# Designing an antibody against an EF-hand protein

The target is an EF-hand domain-containing protein from Thermomonosporaceae: MANVEDYRATFEMVDVDGDGYISAAELKNLMSALGQEITDSRAVEVIVEGDRSRDGKLSLEEFAQFVASYGI

The starting antibody Fv, with heavy (HC) and light (LC) chains each numbered sequentially: VH: EVQLVESGGDLVKPGGSLKLSCAASRFTFSSYFMSWVRQTPDKRLEWVATINRRGKYTYYPDSVKGRFTISRDNAKNTLYLQMSSLRSEDTAMYYCARLDLFLLDYWGQGTSVTVSS VL: DVVMTQTPLSLPVSLGDQASISCRSSQSLSQHIFRGPLHWYLQKPGQSPKVLMYKVSERASGVSDRFSGSGSGTDFTLKISRVEAEDLGVYFCSQFVGDAVTFGAGTKLELK

In silico complex, binder last:
Amino acid sequence: MANVEDYRATFEMVDVDGDGYISAAELKNLMSALGQEITDSRAVEVIVEGDRSRDGKLSLEEFAQFVASYGI
Amino acid sequence: EVQLVESGGDLVKPGGSLKLSCAASRFTFSSYFMSWVRQTPDKRLEWVATINRRGKYTYYPDSVKGRFTISRDNAKNTLYLQMSSLRSEDTAMYYCARLDLFLLDYWGQGTSVTVSS
Amino acid sequence: DVVMTQTPLSLPVSLGDQASISCRSSQSLSQHIFRGPLHWYLQKPGQSPKVLMYKVSERASGVSDRFSGSGSGTDFTLKISRVEAEDLGVYFCSQFVGDAVTFGAGTKLELK
């Protein structure tokens, strides 16, 4: 299990509107900032794979699991 | 054009306290993370503190954790650094900087802190 | 902890020379810690640091195309094709690691 507190700073920076979730658009912005541009459809795929609550967004816990599993 | 102006630097004795301020203007202050970074006499840069947009989460290196507190007043567009239990190794020029998605994109002019007997 | 190692620490040049500055971030891959993009800052004499390059290879607004950045993983390089007087100062690389900002020790670009 990823330690979610290790990812809070990154999550908070990415969550521009501060709603406590990461949208596909915000994920795309993160990947752009890292120099790893992804398509809109790829960003949606990542959200869907990590979105256990099926709300179309990633919580901090879901984001932490995603980032840890991808090794970014 | 973003403007950041630090103030409050002084000469203090070891064990003393000091509060720095950073007046922010010409951008929406509450939309950005803010950081303090210091430059020691040997010219090295050392990150000191970061605060999120709303002021709820703060981050510090071990070297200052428990002694320094970053805070912000978004109504006054002001960032603060409360320093206590000051040591000679805290002697530095202290910069206020804006943080935008992992980049410190604008820095103030700095305010000088000297900790000496 | 991640350490950023810059080489050289002092780089004496003549105007018109080519210059190359290296930044290496130490391994802490045993913990899969988040690493943000590599940035470069320039501090000219008497000034505060300013962004020079961001995301490894992107020039900040107003930065001459004489500057180029490259690298990946843990090894990064900043190059200046023809040094001008306005380029003199201290160059710092920087990277977010976890929730911390790390800086190299700086490379002072100075006239011979």

Every structure and change in binding described here is computed by a model rather than measured.

## Variant 1

What happens with HC F33V, R54Q and Y59G? Predicted binding stays about the same, and the start remains the running best.

HC Val33 only grazes target Glu12 and Met13, HC Gly59 gives up target Ala9, and HC Tyr57 loses its hydrogen bond to target Arg8. Gains at target Val16 may compensate: HC Gln54 bonds to its backbone, and HC Arg53 packs against it.

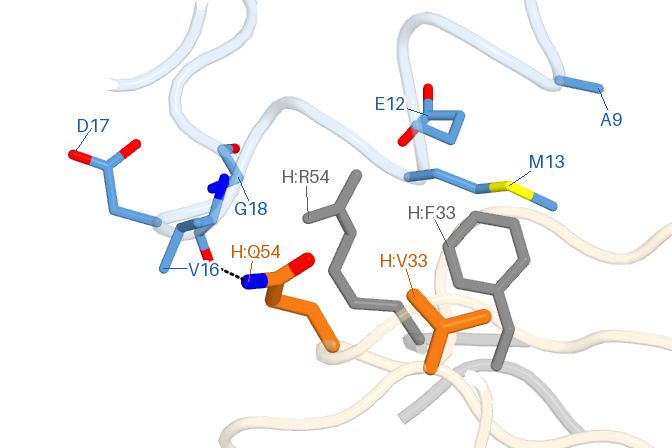
HC F33V and R54Q, with old side chains gray and new ones orange, near target Glu12, Met13 and Val16 in blue. Only one of the repeated predictions is pictured each time, with dashes for its possible hydrogen bonds; the text counts only contacts that most of the models share.

## Variant 2

How do HC R53G and Y57I fare? They are predicted to impair binding severely.

HC Arg53 normally hydrogen-bonds to the target backbone at Glu12, Met13 and Asp15, while HC Tyr57 lies against target Arg8 and Glu12. Neither replacement offers side-chain hydrogen bonds, a plausible cause, although the variant cannot be placed reliably on the target.

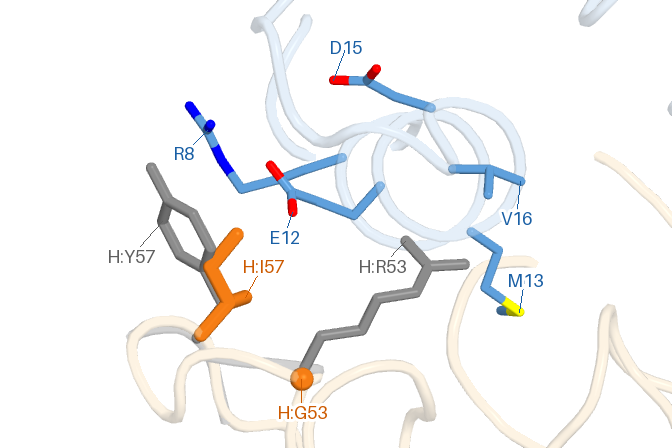
HC R53G and Y57I, laid onto the earlier design's pose, near target Arg8, Glu12, Met13 and Asp15.

## Variant 3

What do LC L29K and G98L do? The pair is predicted to improve binding, giving a new running best.

Where LC Gly98 merely brushes target Thr10, leucine packs against target Asp6 and Tyr7. LC position 29 makes no lasting contact either way, so the added surface at 98 is the likelier explanation, though it is not tested alone.

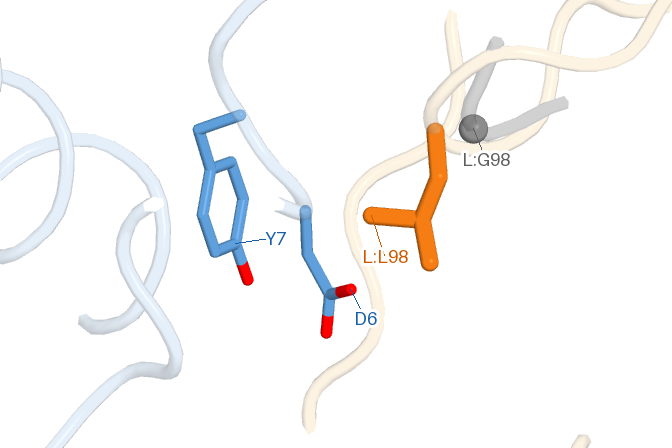
LC G98L beside target Asp6 and Tyr7.

## Variant 4

What follows from HC F33Y, L99S and L101D? Binding is predicted to diminish sharply, and no dependable pose emerges.

All three original residues touch target Met13, and HC Leu101 also reaches target Val14 and Ala33. Polar serine and charged aspartate probably suit this greasy patch poorly, since burying them means stripping away water.

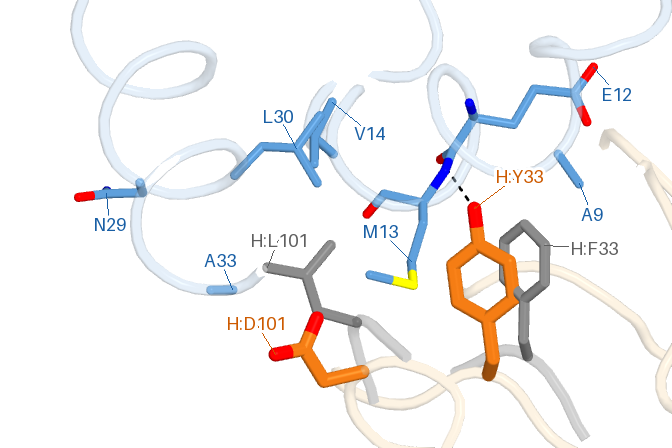
HC F33Y and L101D around target Glu12, Met13, Val14 and Ala33.

## Variant 5

How does the design respond to HC Y57R and F102Y with LC F34Y and L98H? These replacements are predicted to impair binding.

HC Arg57 forms a salt bridge with target Glu12 but sits near the like charge of target Arg8. HC Tyr102 adds a hydrogen bond to target Thr10, and LC Tyr34 reaches target Tyr7. LC His98 bonds to the target's Asp6 backbone but leaves Tyr7, while HC Leu101 loses target Met13. Repulsion and lost packing may outweigh the new bonds.

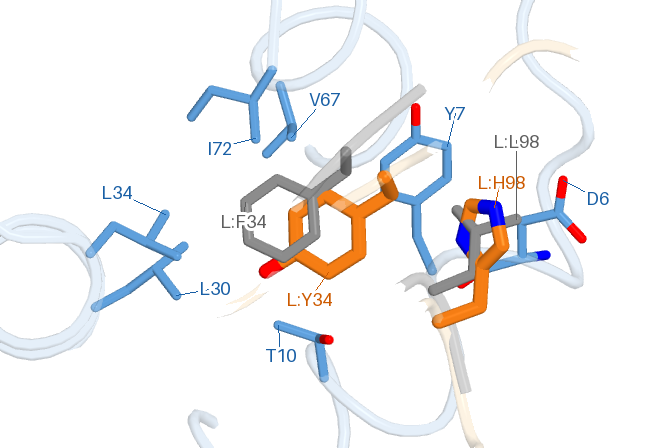
LC F34Y and L98H near target Asp6, Tyr7, Thr10 and Val67.

## Variant 6

What about HC Y59M and F102W with LC F34I and K55H? This set is predicted to diminish binding greatly.

HC Met59 keeps target Ala9, but HC Trp102 trades target Met13 for Leu34, and LC Ile34 gains target Tyr7 while losing Leu34 and Ile72. LC His55 lacks lysine's hydrogen bond to the target's Ser32 backbone, and HC Arg53 and Tyr57 also lose hydrogen bonding. Such widespread changes suggest a poorer overall fit.

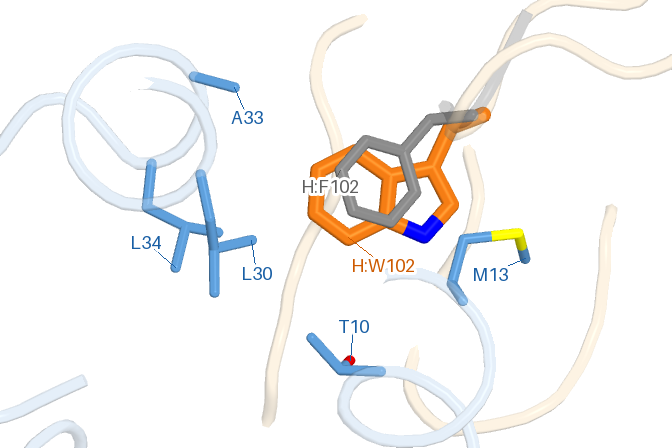
HC F102W near target Thr10, Met13 and Leu34, with the old binder laid onto the new pose.

## Variant 7

Where do HC R53Y, Y57L and L99A plus LC F34N lead? They are predicted to impair binding heavily.

With no trustworthy pose, only the old contacts offer clues. HC Arg53 bonds to the target backbone, HC Tyr57 to target Arg8, and HC Leu99 covers target Met13. LC Phe34 meets target Thr10, Leu34, Val67 and Ile72, a mostly nonpolar surface that probably suits asparagine poorly.

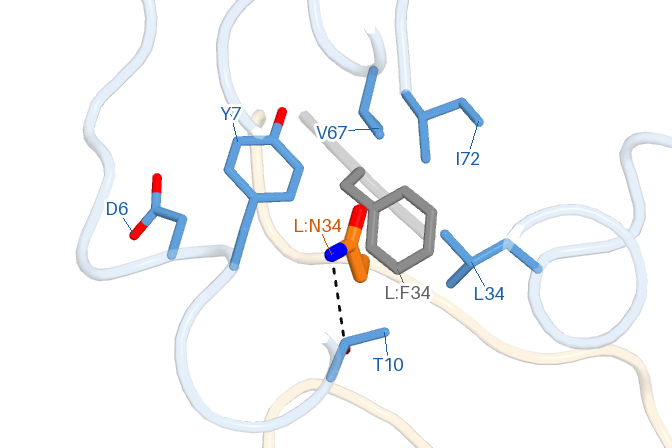
LC F34N near target Thr10, Leu34, Val67 and Ile72.

## Variant 8

What is the effect of LC S30H, H32A and P37A? They are predicted to boost binding, and this variant becomes the running best.

LC His30 reaches target Ile72, where serine has no stable contact. Both alanines hardly touch the target, but LC Ile33 now packs against target Met31 and Leu34, and HC Tyr59 bonds to the target's Ala9 backbone. Removing a rigid proline and a bulky histidine may let the LC loop settle closer.

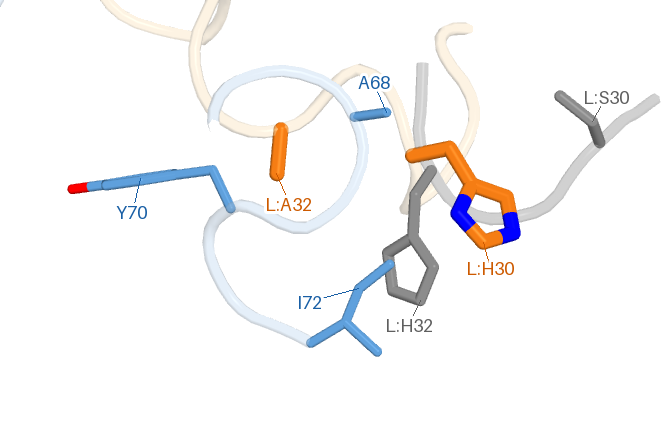
LC H32A and S30H near target Ala68, Tyr70 and Ile72, with the old binder laid onto the new pose.

## Variant 9

How do HC Y57S and L101I combine with LC H30L and A37F? Together they are predicted to diminish binding steeply, leaving the pose uncertain.

The variant removes the rings that meet target Arg8, Glu12 and Ile72, and reshapes the side chain against target Met13 and Ala33. LC Phe37 might also crowd its loop, but no single replacement can be blamed.

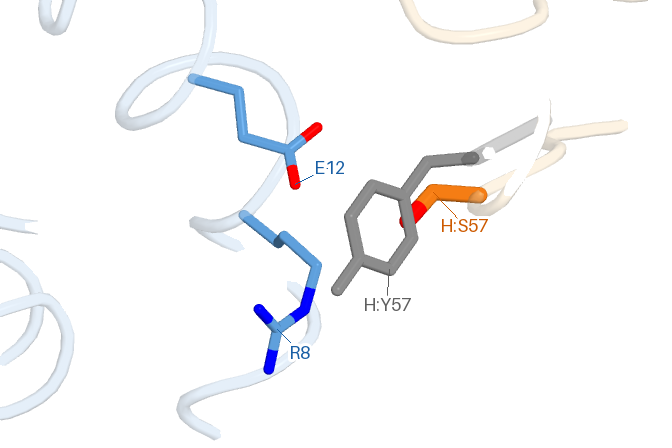
HC Y57S beside target Arg8 and Glu12.

## Variant 10

What comes of LC G36H and L98I? The two are predicted to impair binding markedly.

LC His36 gains packing against target Leu34. LC Ile98 keeps target Asp6 but loses Tyr7, along with leucine's backbone hydrogen bond to target Thr10. Isoleucine branches closer to the backbone and may fit less well, or the other loop may need its glycine's flexibility.

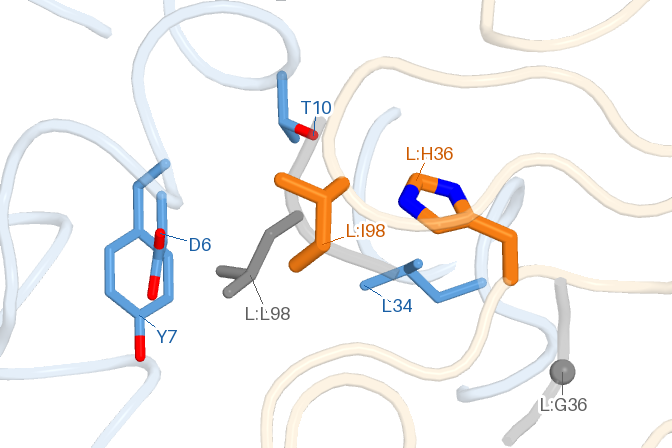
LC L98I and G36H near target Asp6, Tyr7, Thr10 and Leu34.

## Variant 11

What if HC F102Y accompanies LC I33L and L98F? Binding is predicted to diminish greatly.

HC Tyr102 bonds to target Thr10 but leaves Ala33. LC Leu33 loses target Phe66, LC Phe98 retains only target Tyr7, and LC Phe34 comes away from target Thr10 and Val67. The replacements are chemically mild, which suggests that shape matters here as well as hydrophobicity.

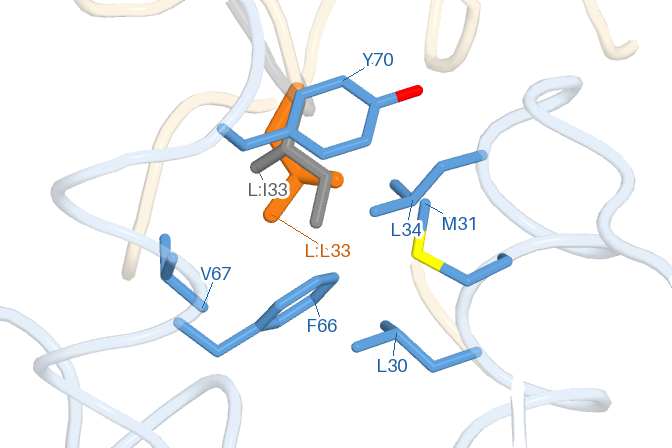
LC I33L among target Met31, Leu34, Phe66, Val67 and Tyr70.

## Variant 12

How do LC H30S, A32H, A37P and D99Y compare with the running best? They are predicted to impair binding.

The first three undo variant 8. LC His32 takes over target Ile72 from LC position 30, but LC Ile33 loses target Met31, Leu34 and Phe66. LC position 99 remains peripheral. This supports the idea that neighbouring residues help seat LC Ile33.

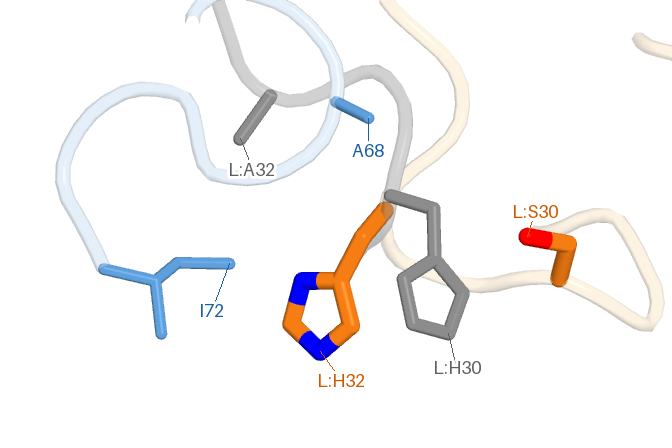
LC A32H and H30S near target Ala68 and Ile72, with the old binder laid onto the new pose.

## Variant 13

What does pairing HC F102Y with LC I33V do? It is predicted to diminish binding sharply.

The shorter LC Val33 keeps target Met31 and Tyr70 but loses Leu34, Phe66 and Val67. HC Tyr102 again bonds to target Thr10 and leaves Ala33, while hydrogen bonds from HC Tyr59 and LC Leu98 disappear. The new bond apparently cannot repay these losses.

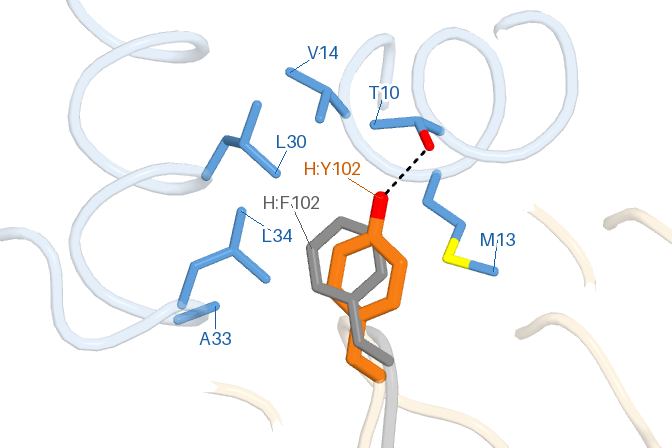
HC F102Y among target Thr10, Met13, Leu30, Ala33 and Leu34.

## Variant 14

What results from HC Y59F and L101W with LC A32M and F34Y? The combination is predicted to improve binding and is carried forward as the running best.

HC Trp101 keeps leucine's contacts with target Met13 and Ala33 and adds Val14, Asn29 and Leu30. LC Tyr34 hydrogen-bonds to target Thr10, HC Phe59 exchanges a hydrogen bond for packing against target Arg8, and LC Met32 stays marginal. Tryptophan's broad ring spanning the target's helices plausibly helps, though its share is not isolated.

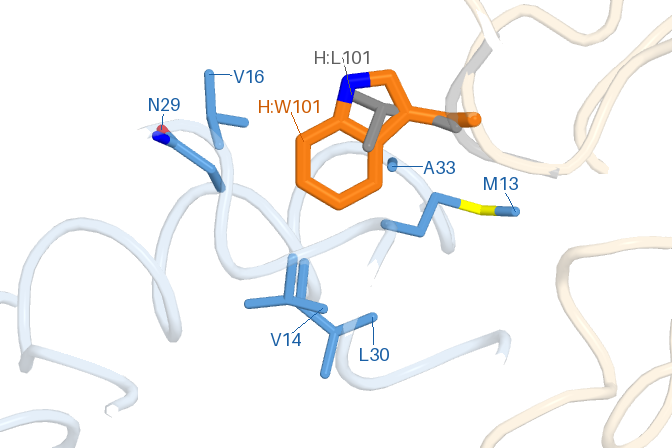
HC L101W among target Met13, Val14, Asn29, Leu30 and Ala33.

## Variant 15

How do HC R54T and L99V with LC I33L and G36A perform? They are predicted to impair binding severely.

HC Thr54 gives up only a glancing contact, but HC Val99 scarcely reaches target Met13, which HC Trp101 also loses. LC Leu33 keeps target Leu34 and gains Ile72, yet abandons Met31, Phe66, Val67 and Tyr70. Although LC Ala36 packs against target Leu34, both hydrophobic patches appear less well covered.

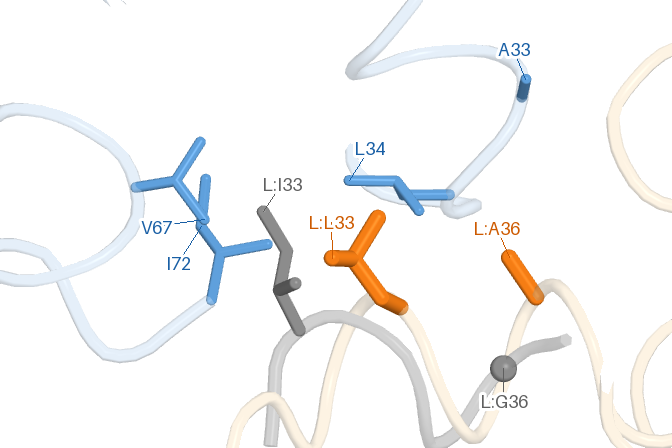
LC I33L and G36A near target Leu34, Val67 and Ile72, with the old binder laid onto the new pose.

## Variant 16

What do HC F33I and F102S bring? They are predicted to diminish binding greatly, with no reliable pose.

HC Phe33 rests on target Glu12 and Met13, and HC Phe102 sits among target Thr10, Met13, Leu30, Ala33 and Leu34. A small, polar serine would probably leave that pocket unfilled.

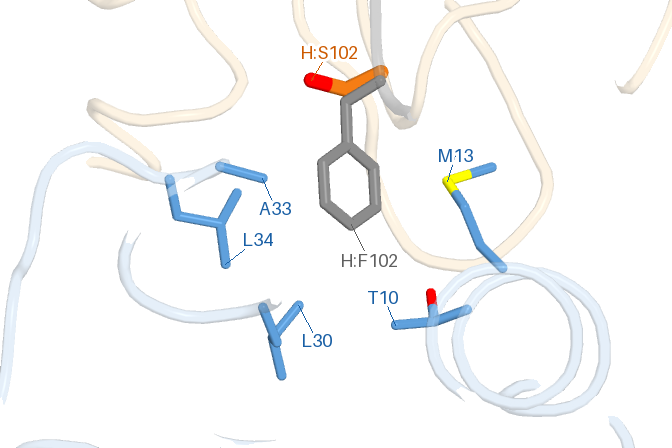
HC F102S, laid onto the earlier design's pose, near target Thr10, Met13, Leu30 and Leu34.

## What this target wants

The overall best is variant 14: VH: EVQLVESGGDLVKPGGSLKLSCAASRFTFSSYFMSWVRQTPDKRLEWVATINRRGKYTFYPDSVKGRFTISRDNAKNTLYLQMSSLRSEDTAMYYCARLDWFLLDYWGQGTSVTVSS VL: DVVMTQTPLSLPVSLGDQASISCRSSQSKHQMIYRGALHWYLQKPGQSPKVLMYKVSERASGVSDRFSGSGSGTDFTLKISRVEAEDLGVYFCSQFVLDAVTFGAGTKLELK

It carries HC Y59F and L101W with LC L29K, S30H, H32M, F34Y, P37A and G98L, which together are predicted to boost binding greatly over the start.

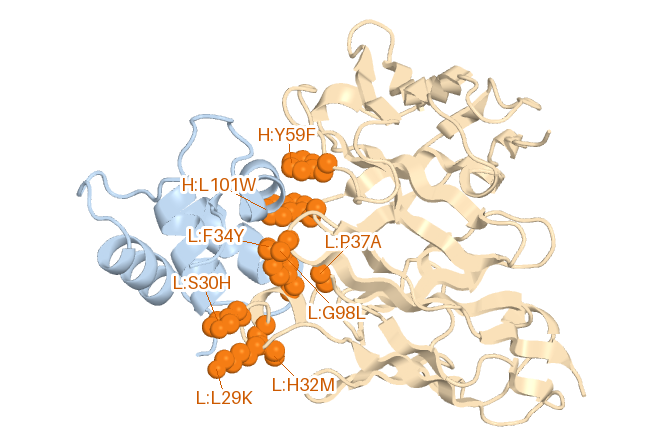
The final complex, with the target pale blue, the binder pale orange and side chains that differ from the start as orange spheres.

The predictions favor large hydrophobic side chains around target Met13, Leu30 and Ala33: HC Trp101 and Phe102, supported at Met13 by HC Phe33, HC Leu99 and LC Phe96. They also favor particular shapes, with LC Ile33 against target Met31, Leu34, Phe66, Val67 and Tyr70, and LC Leu98 against target Asp6 and Tyr7.

Around this core, the favored design has rings at HC 57 and 59 and hydrogen bonds from HC Asn52 to target Glu12 and from LC Tyr34 to target Thr10. HC Arg53, LC His30 and LC Lys55 bond to the target backbone.

Because replacements come in groups, the cautions are inferences. The predictions argue against small or polar residues in the core, tyrosine or tryptophan at HC 102, positive charge beside target Arg8, enlarging LC Gly36, and even conservative replacements of LC Ile33 or Leu98.